Binder changes against a transthyretin-related protein from Aphelenchoididae

The starting design is a 92-residue minibinder with three helices. It lies along a helical stretch of its target, a transthyretin-related family member from Aphelenchoididae, touching it largely through hydrophobic side chains. Acidic residues in and around the loop between the binder's second and third helices face arginines in the target's loops.

Target sequence: MLKGLVFVSLIACAIAEDKYMSAIATRSTKVEGHLRCGVEPLANVHVRLFRTASEDLNEVISSGKTDDKGRFSAEGDTSRFEGDQSAIDPYLRIYHKCDEEETKSGYRRVELRYPREFVTLGRVPRRTFNIGILNMEVIYPNEKRQKVLEGVN

Starting design: DIFEEFEKIAEKYVEDLKKAIEEYAEEIEEEESEEKKEKFFEKLDEAFEKFDEDLNKLFEKYDITEEDQEQLEDKFHKILMQLLEKLIKEFQ

Computed backbone of the complex, before any changes:
């Protein structure tokens, strides 16, 4: 009786403390924007929001596509990360085919790092970074060719 | 103030924890089962989900900082220790 209650209480309190520590370590961020190819909205563009600069897909905290007007919104958090991996140094990657045939292999990849002041404590971002309107005809200095975009059809 | 509001939501969570602990401790005295163990952990998860939702509202309301988190961590630990002391005392 006393042994059972003490044991259950210790387990429950240890779990509560661990969950609390994880919750207060969590960070979140939100980014939105509008993509164009010249004068035309750039629909169905794949976007990924990364916790940090990495080629590891486990670092992706949000994925999405632009709508028929070229708009996107990506919001993510680090609740599934532990320890110092809960921090965010936000990188947005845009994978598109502006000025390319749809049959051309791969994607033009543009990467944008945005200020950490748009990273907030908790799972709900309190500020949104708006990148404005980007014309993807421009060849940006950090542009790369992404041969295969895993997990995308 | 942030500390008063935190205390309210933390006490609500602790009450849910207390109920789940007492219920499960009683159940394992009568009969252990994997089903009852799973139900216990589900109740712990549900209690924390409610608390986490309240936490995020609090974080938003006060635009919480890392310094605030450190102070709340100490308060949370004390509230948990008080629960543990209460549960142990009830079985003396």
């Amino acid at each position: 009786m006393l042994k059972g209650l003490v044991f259950v209480s210790l387990i429950a309190c240890a779990i509560a403390e661990d969950k609390y520590m994880s919750a207060i370590a969590t960070r979140s961020t939100k980014v939105e924007g509008h993509l164009r190819c010249g004068v035309e909205p750039l629909a169905n563009v794949h976007v990924r929001l990364f916790r940090t600069a990495s080629e590891d897909l486990n670092e992706v905290i949000s994925s999405g596509k632009t709508d028929d007007k070229g708009r996107f919104s990506a919001e993510g958090d680090t609740s599934r990360f532990e320890g110092d991996q809960s921090a965010i140094d936000p990188y947005l990657r845009i994978y598109h085919k502006c000025d390319e045939e749809e049959t051309k292999s791969g994607y033009r990849r543009v990467e944008l790092r945005y200020p950490r002041e748009f990273v907030t404590l908790g799972r709900v971002p309190r500020r949104t970074f708006n990148i404005g309107i980007l014309n993807m005809e421009v060849i940006y200095p950090n542009e790369k060719r992404q041969k295969v975009l895993e997990g995308v059809n | 103030d942030i500390f008063e509001e935190f205390e309210k939501i933390a006490e609500k969570y602790v009450e849910d924890l207390k109920k789940a602990i007492e219920e499960y401790a009683e159940e394992i005295e009568e009969e252990e089962s994997e089903e009852k163990k799973e139900k216990f952990f589900e109740k712990l998860d549900e209690a924390f989900e409610k608390f986490d939702e309240d936490l995020n509202k609090l974080f938003e309301k006060y635009d919480i900082t890392e310094e605030d988190q450190e102070q709340l961590e100490d308060k949370f630990h004390k509230i948990l220790m008080q629960l543990l002391e209460k549960l142990i005392k009830e079985f003396q």

Each effect described here rests on how a structure prediction model rates the interface, so both structures and outcomes are computed, not measured. Every change is made in the binder, and each mutant is compared with its parent, the best design at that point.

1. Q: Thr65, in the binder loop between helices 2 and 3, only grazes target Leu121. What does Thr65Glu do? A: The modelled interaction gets stronger, and this mutant becomes the parent. Glu65 forms a salt bridge with target Arg127, and binder Ile64 gains a backbone hydrogen bond to target Arg126, while a few contacts farther away disappear. A negative charge probably suits this arginine-rich loop better than neutral threonine does.

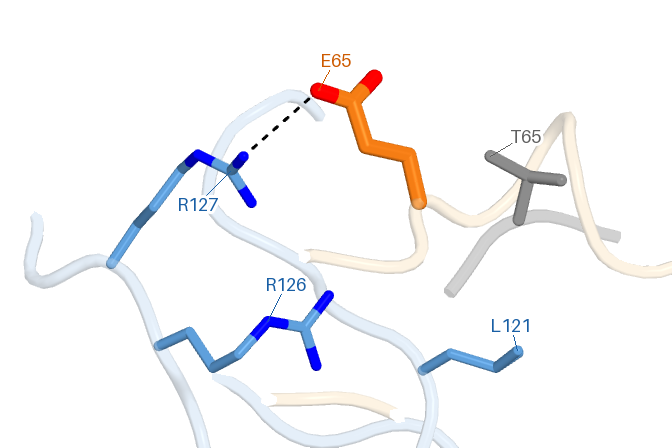
Thr65Glu near target Leu121, Arg126 and Arg127, with the old side chain gray, the new one orange and target residues blue. In every panel, a dashed line is a polar contact in that particular model; the text goes by what most predictions agree on, which may be fewer bonds.

2. Q: Phe59, in binder helix 2, rests against target Ile24, Leu121 and Gly122. How does Phe59Tyr fare? A: Predicted affinity decreases sharply, so the parent stays. The mutant cannot be placed reliably on the target, leaving no new contacts to interpret. Tyrosine adds just a hydroxyl, which may find neither room nor a hydrogen-bond partner in this nonpolar spot.

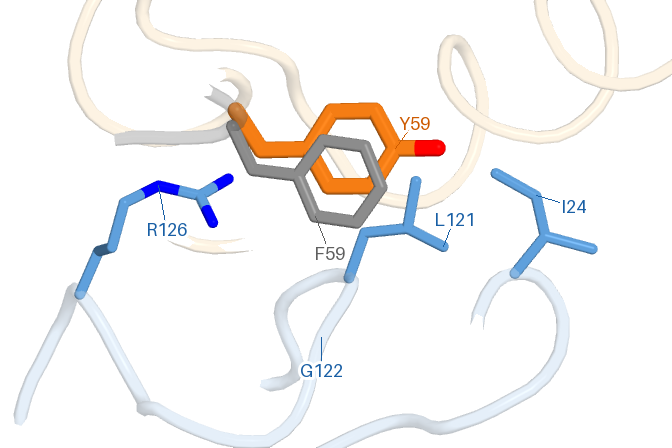
Phe59Tyr overlaid on the parent's pose, with target Ile24, Leu121, Gly122 and Arg126.

3. Q: Glu73, in binder helix 3, touches target Ile24 and makes a backbone hydrogen bond to target Tyr20. What follows from the charge reversal Glu73Lys? A: The mutant scores about level with the parent and is not kept. Lys73 retains both contacts but sits near the like charge of target Arg27, and binder Glu65 loses its salt bridge. The retained contacts need no particular charge, which may explain the tolerance.

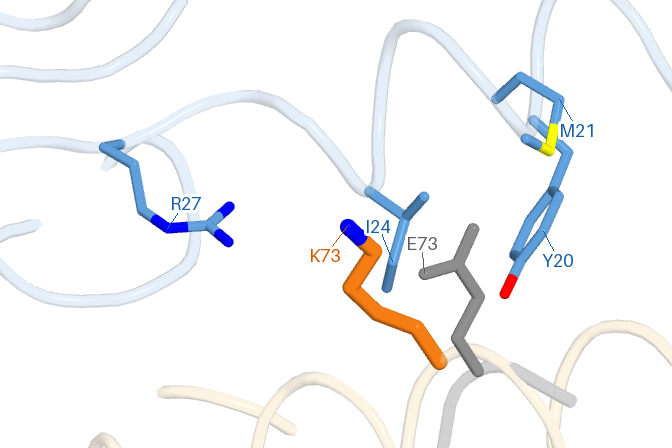
Glu73Lys with target Tyr20, Met21, Ile24 and Arg27.

4. Q: Phe51, in binder helix 2, lies against target Tyr20. What happens with Phe51Pro? A: The change is predicted to diminish binding greatly and is dropped. No dependable arrangement of the complex emerges. Proline removes the aromatic ring and lacks the backbone amide hydrogen that a helix uses, so lost packing and a distorted helix could both contribute.

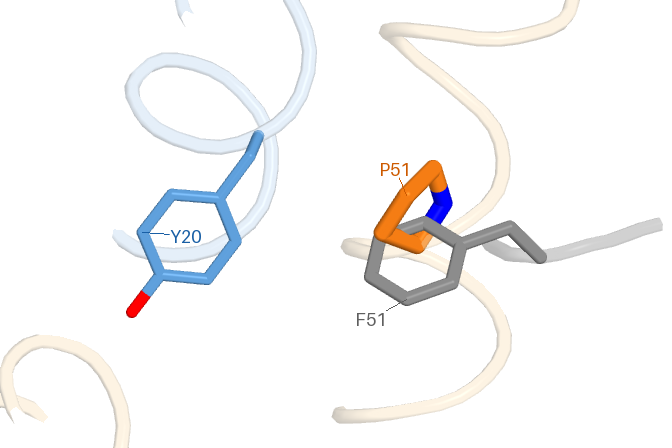
Phe51Pro overlaid on the parent's pose beside target Tyr20.

5. Q: Phe51Ile replaces the same ring, which meets target Tyr20, with a branched aliphatic side chain. How does it compare with the parent? A: It scores far below the parent, which remains in place. Again the binder's position is uncertain. Isoleucine is hydrophobic and keeps the backbone amide hydrogen, so the two changes together suggest that this site needs the size or flat face of phenylalanine.

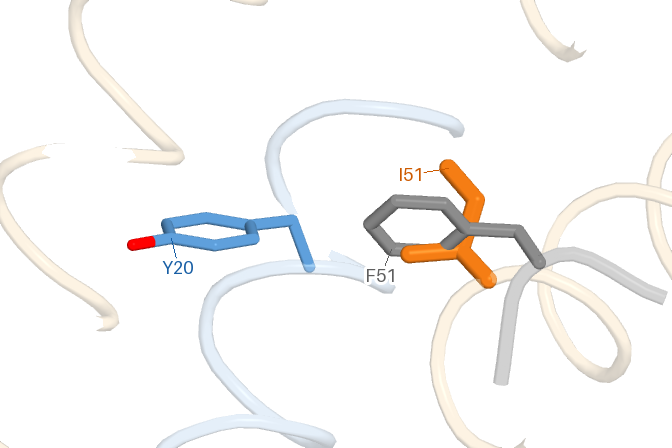
Phe51Ile overlaid on the parent's pose beside target Tyr20.

6. Q: Phe48, in binder helix 2, contacts Lys19 and Ala23 on the target helix. What is the effect of Phe48Glu? A: The modelled interaction gets much weaker, and the change is discarded. The prediction offers no trustworthy binding geometry. Although glutamate could in principle pair with target Lys19, a broad nonpolar surface seems to matter more here.

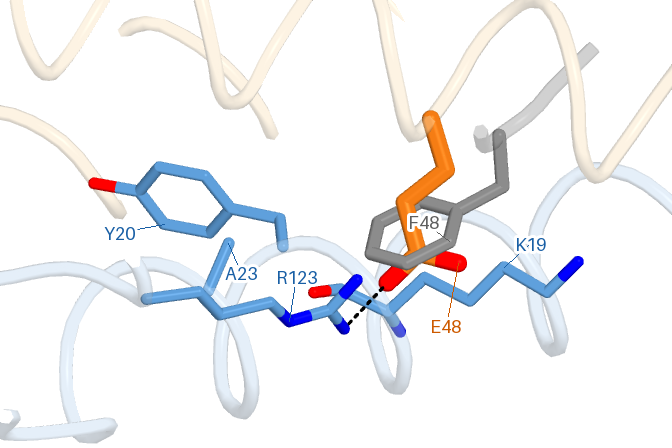
Phe48Glu with target Lys19, Tyr20, Ala23 and Arg123.

7. Q: His77, in binder helix 3, touches target Glu17 and Tyr20 and hydrogen-bonds to the glutamate. What does His77Lys bring? A: Predicted affinity is essentially unchanged, and the parent stays. Lys77 makes a salt bridge with target Glu17 and lies along target Tyr20 and Met21. One polar link to the glutamate apparently substitutes for another.

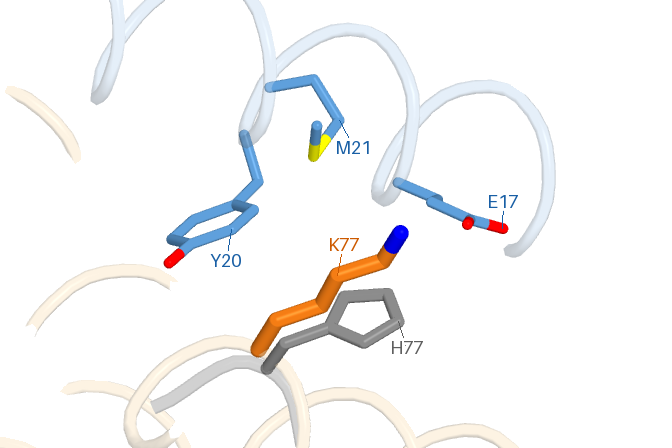
His77Lys with target Glu17, Tyr20 and Met21.

8. Q: Asp52, in binder helix 2, forms a salt bridge with target Arg123. How does Asp52Val turn out? A: There is a large decrease in predicted affinity, so aspartate stays. Val52 still touches the arginine but cannot pair with its charge, and binder His77 loses its packing against target Glu17. The missing salt bridge is the likeliest cause, perhaps compounded by valine's poor fit to helices.

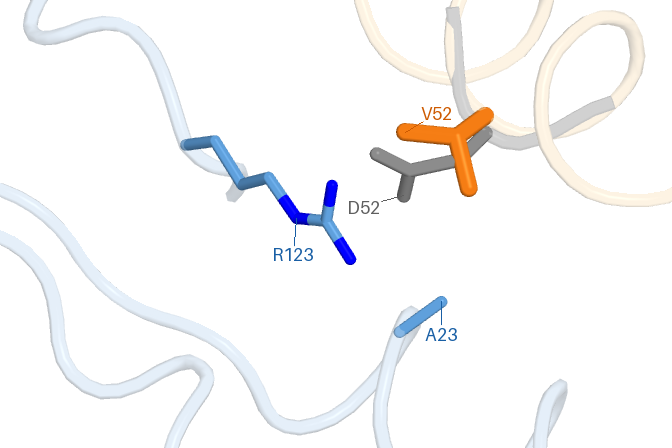
Asp52Val with target Ala23 and Arg123.

9. Q: Asn56, one turn along binder helix 2, touches target Gly122 and hydrogen-bonds to the backbone of target Arg123. What comes of Asn56Asp? A: The modelled interaction holds about steady, and the change is not adopted. Asp56 keeps the hydrogen bond, and both it and binder Glu49 gain salt bridges to target Arg123. Since binder Asp52 already pairs with that arginine, further acidic partners may add little.

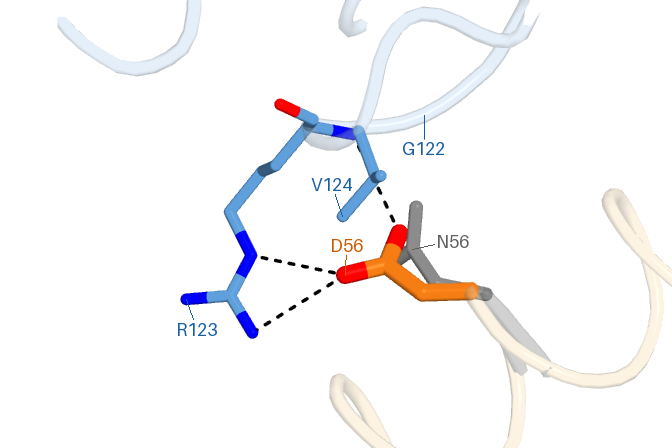
Asn56Asp with target Gly122, Arg123 and Val124.

10. Q: Leu87, late in binder helix 3, makes only faint contact with target Cys13. Does Leu87Met alter the prediction? A: The mutant scores much like the parent, which is retained. Met87 brushes target Ser9 and Cys13 without settling against either. Exchanging similarly sized hydrophobic side chains at the edge of the interface probably makes little difference to the buried surface.

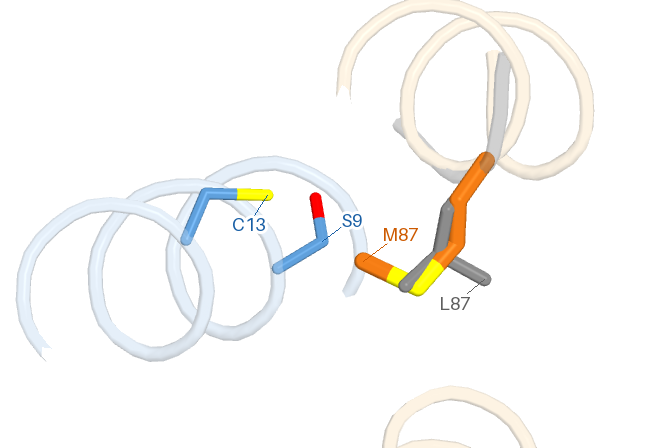
Leu87Met with target Ser9 and Cys13.

11. Q: Gln69, in binder helix 3, sits against target Ile24 and Leu121, with hydrogen bonds to target Arg27 and the Ile24 backbone. What does Gln69Leu do? A: Predicted binding stays about the same, and glutamine is kept. Leu69 preserves the packing but gives up the hydrogen bonds, while binder Asp45 regains a salt bridge to target Lys19. Packing may be this position's main contribution, or shifts elsewhere may offset the loss.

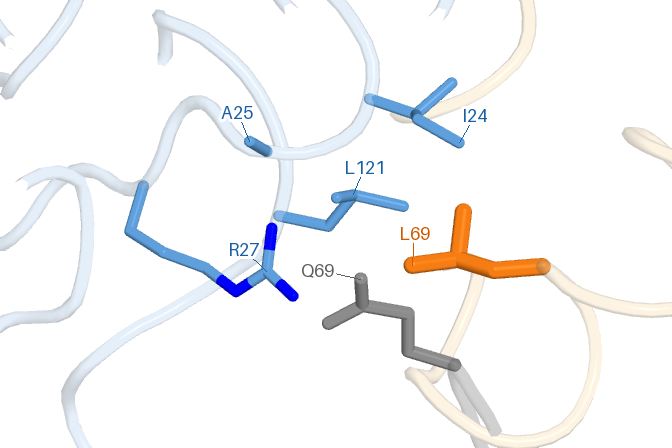
Gln69Leu with target Ile24, Ala25, Arg27 and Leu121.

12. Q: Phe76, in binder helix 3, leans on target Tyr20. What happens with Phe76Met? A: Predicted affinity increases, making Thr65Glu+Phe76Met the parent. Met76 meets target Ile24 instead. Binder Leu17, Asp45 and Leu55 gain contacts with target Ala16, Lys19 and Ala23 respectively, while others lapse, including that of binder Phe6 with target Tyr20. The flexible methionine may let the target helix settle more comfortably against the binder.

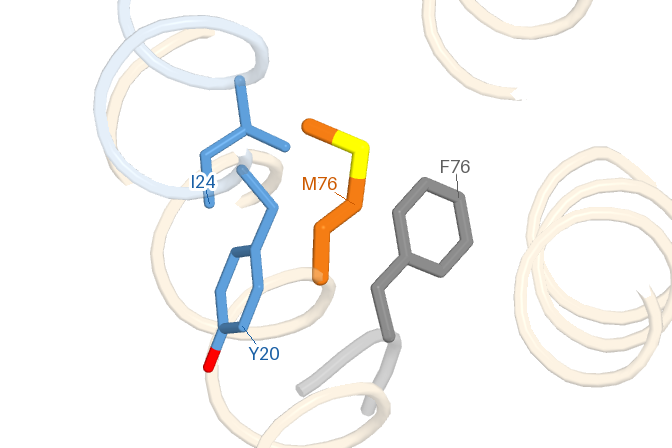
Phe76Met with target Tyr20 and Ile24.

13. Q: In this parent, binder Phe59 touches target Leu121 and Gly122 and has a backbone hydrogen bond to target Arg126. How does Phe59Tyr fare alongside Met76? A: The mutant scores far below the parent and is set aside. Its placement on the target is again unresolved. The same result in both backgrounds suggests that the site itself accommodates the hydroxyl poorly.

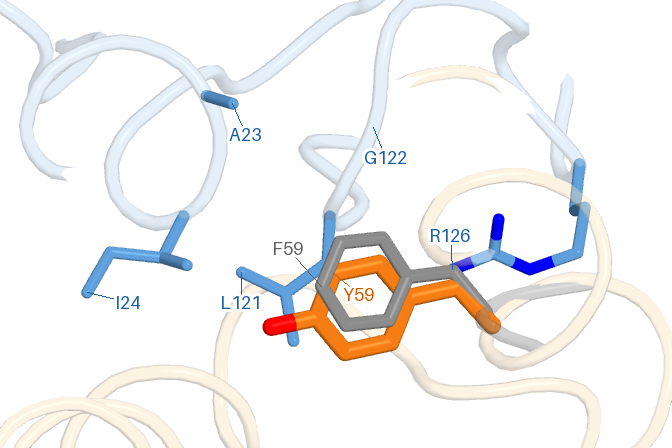
Phe59Tyr overlaid on the parent's pose, with target Ala23, Ile24, Leu121, Gly122 and Arg126.

14. Q: Leu44, in binder helix 2, covers target Ala12. What is the result of Leu44Phe? A: Predicted affinity hardly moves, and leucine stays. Phe44 reaches target Ile15, Ala16 and Lys19, but among other shifts, binder Tyr13 and Leu17 lose contact with target Ala16. The larger ring seems to redistribute the packing without a net gain.

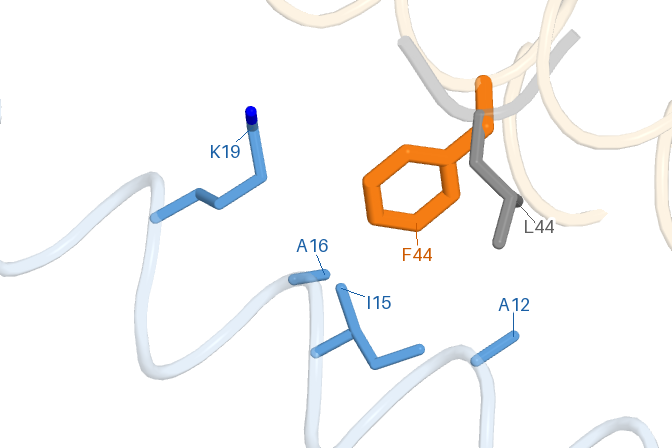
Leu44Phe with target Ala12, Ile15, Ala16 and Lys19.

15. Q: Glu34, early in binder helix 2, has no consistent contact with the target. What follows from Glu34Lys? A: The modelled interaction gets weaker, so the parent stands. Lys34 also lacks a regular target partner. Elsewhere, the contacts that binder Leu17, Asp45 and Leu55 gained with Phe76Met disappear, and older ones return. An indirect effect is possible, but contacts at the changed position do not explain the result.

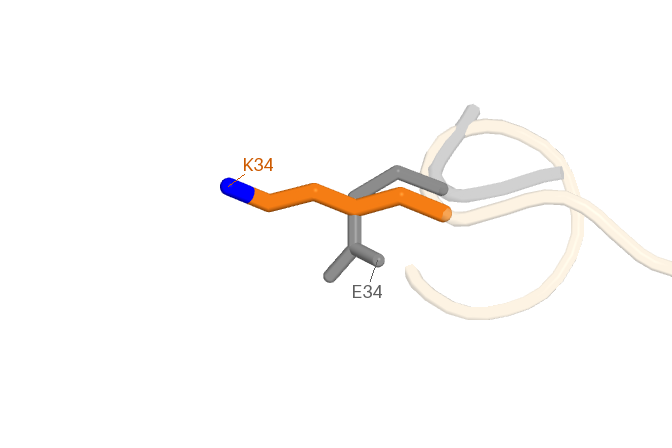
Glu34Lys, with the parent overlaid on the mutant's pose and no target residue near enough to draw.

16. Q: Ile88, near the end of binder helix 3, contacts target Leu10 and Cys13. How does Ile88Thr compare? A: It scores roughly even with the parent and is not carried forward. Thr88 touches the same residues, and binder Leu87 now rests against target Cys13. Threonine is also branched close to the backbone and may supply enough of isoleucine's shape.

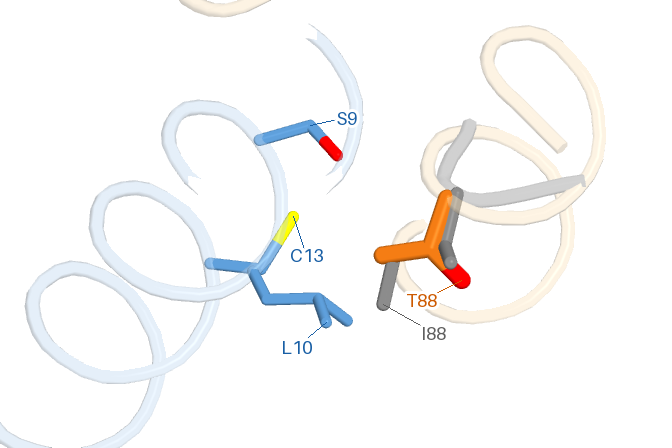
Ile88Thr with target Ser9, Leu10 and Cys13.

17. Q: Tyr13, in binder helix 1, lies over target Ala16. What does Tyr13Lys do? A: The change is predicted to diminish binding and is not kept. Lys13 contacts target Tyr20 instead, and binder Leu17 switches from target Ala16 to Cys13. A slender, charged side chain probably covers the small nonpolar alanine less well than an aromatic ring does.

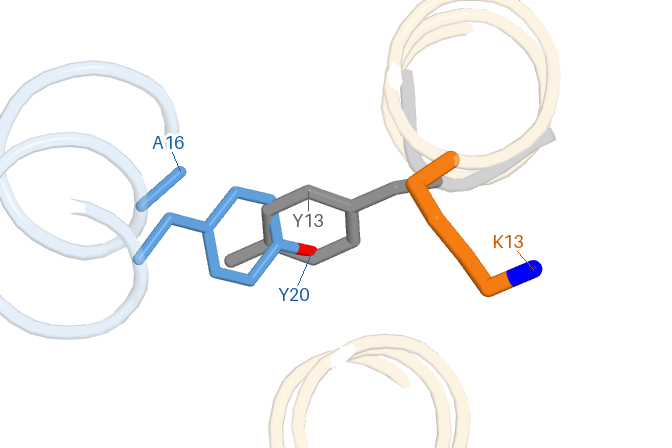
Tyr13Lys with target Ala16 and Tyr20.

The best design overall is Thr65Glu+Phe76Met, which scores above the starting design and has a confidently predicted interface.

Final design: DIFEEFEKIAEKYVEDLKKAIEEYAEEIEEEESEEKKEKFFEKLDEAFEKFDEDLNKLFEKYDIEEEDQEQLEDKMHKILMQLLEKLIKEFQ

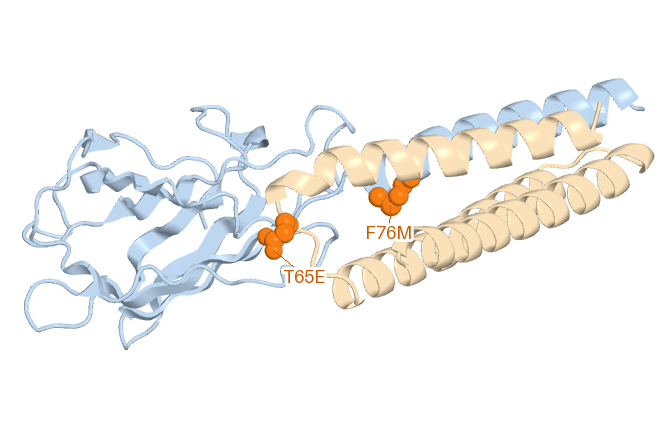
The whole final complex, with the target pale blue, the binder pale orange and the side chains changed by Thr65Glu+Phe76Met as orange spheres.

Along the target helix, the predictions favor a hydrophobic binder face with well-placed rings: Phe48 against target Lys19 and Ala23, Phe51 against target Tyr20, and Tyr13 against target Ala16. At binder position 76 they prefer a flexible methionine, touching target Ile24, to phenylalanine.

At the target's loop, they favor binder Phe59 against target Leu121 and Gly122, with acidic side chains nearby, especially binder Asp52 paired with target Arg123. Glutamate is also preferred to threonine at binder position 65. Its benefit may come from overall charge, since in the final design it is binder Asp63 that pairs with target Arg127.

Binder positions 44, 56, 69, 73, 77, 87 and 88 each tolerate the one alternative tried, and an extra salt bridge does not always increase predicted affinity. The predictions argue against adding a hydroxyl to binder Phe59, replacing the rings at 13, 48 or 51 with the nonaromatic side chains tried, exchanging Asp52 for valine, or reversing the charge of Glu34.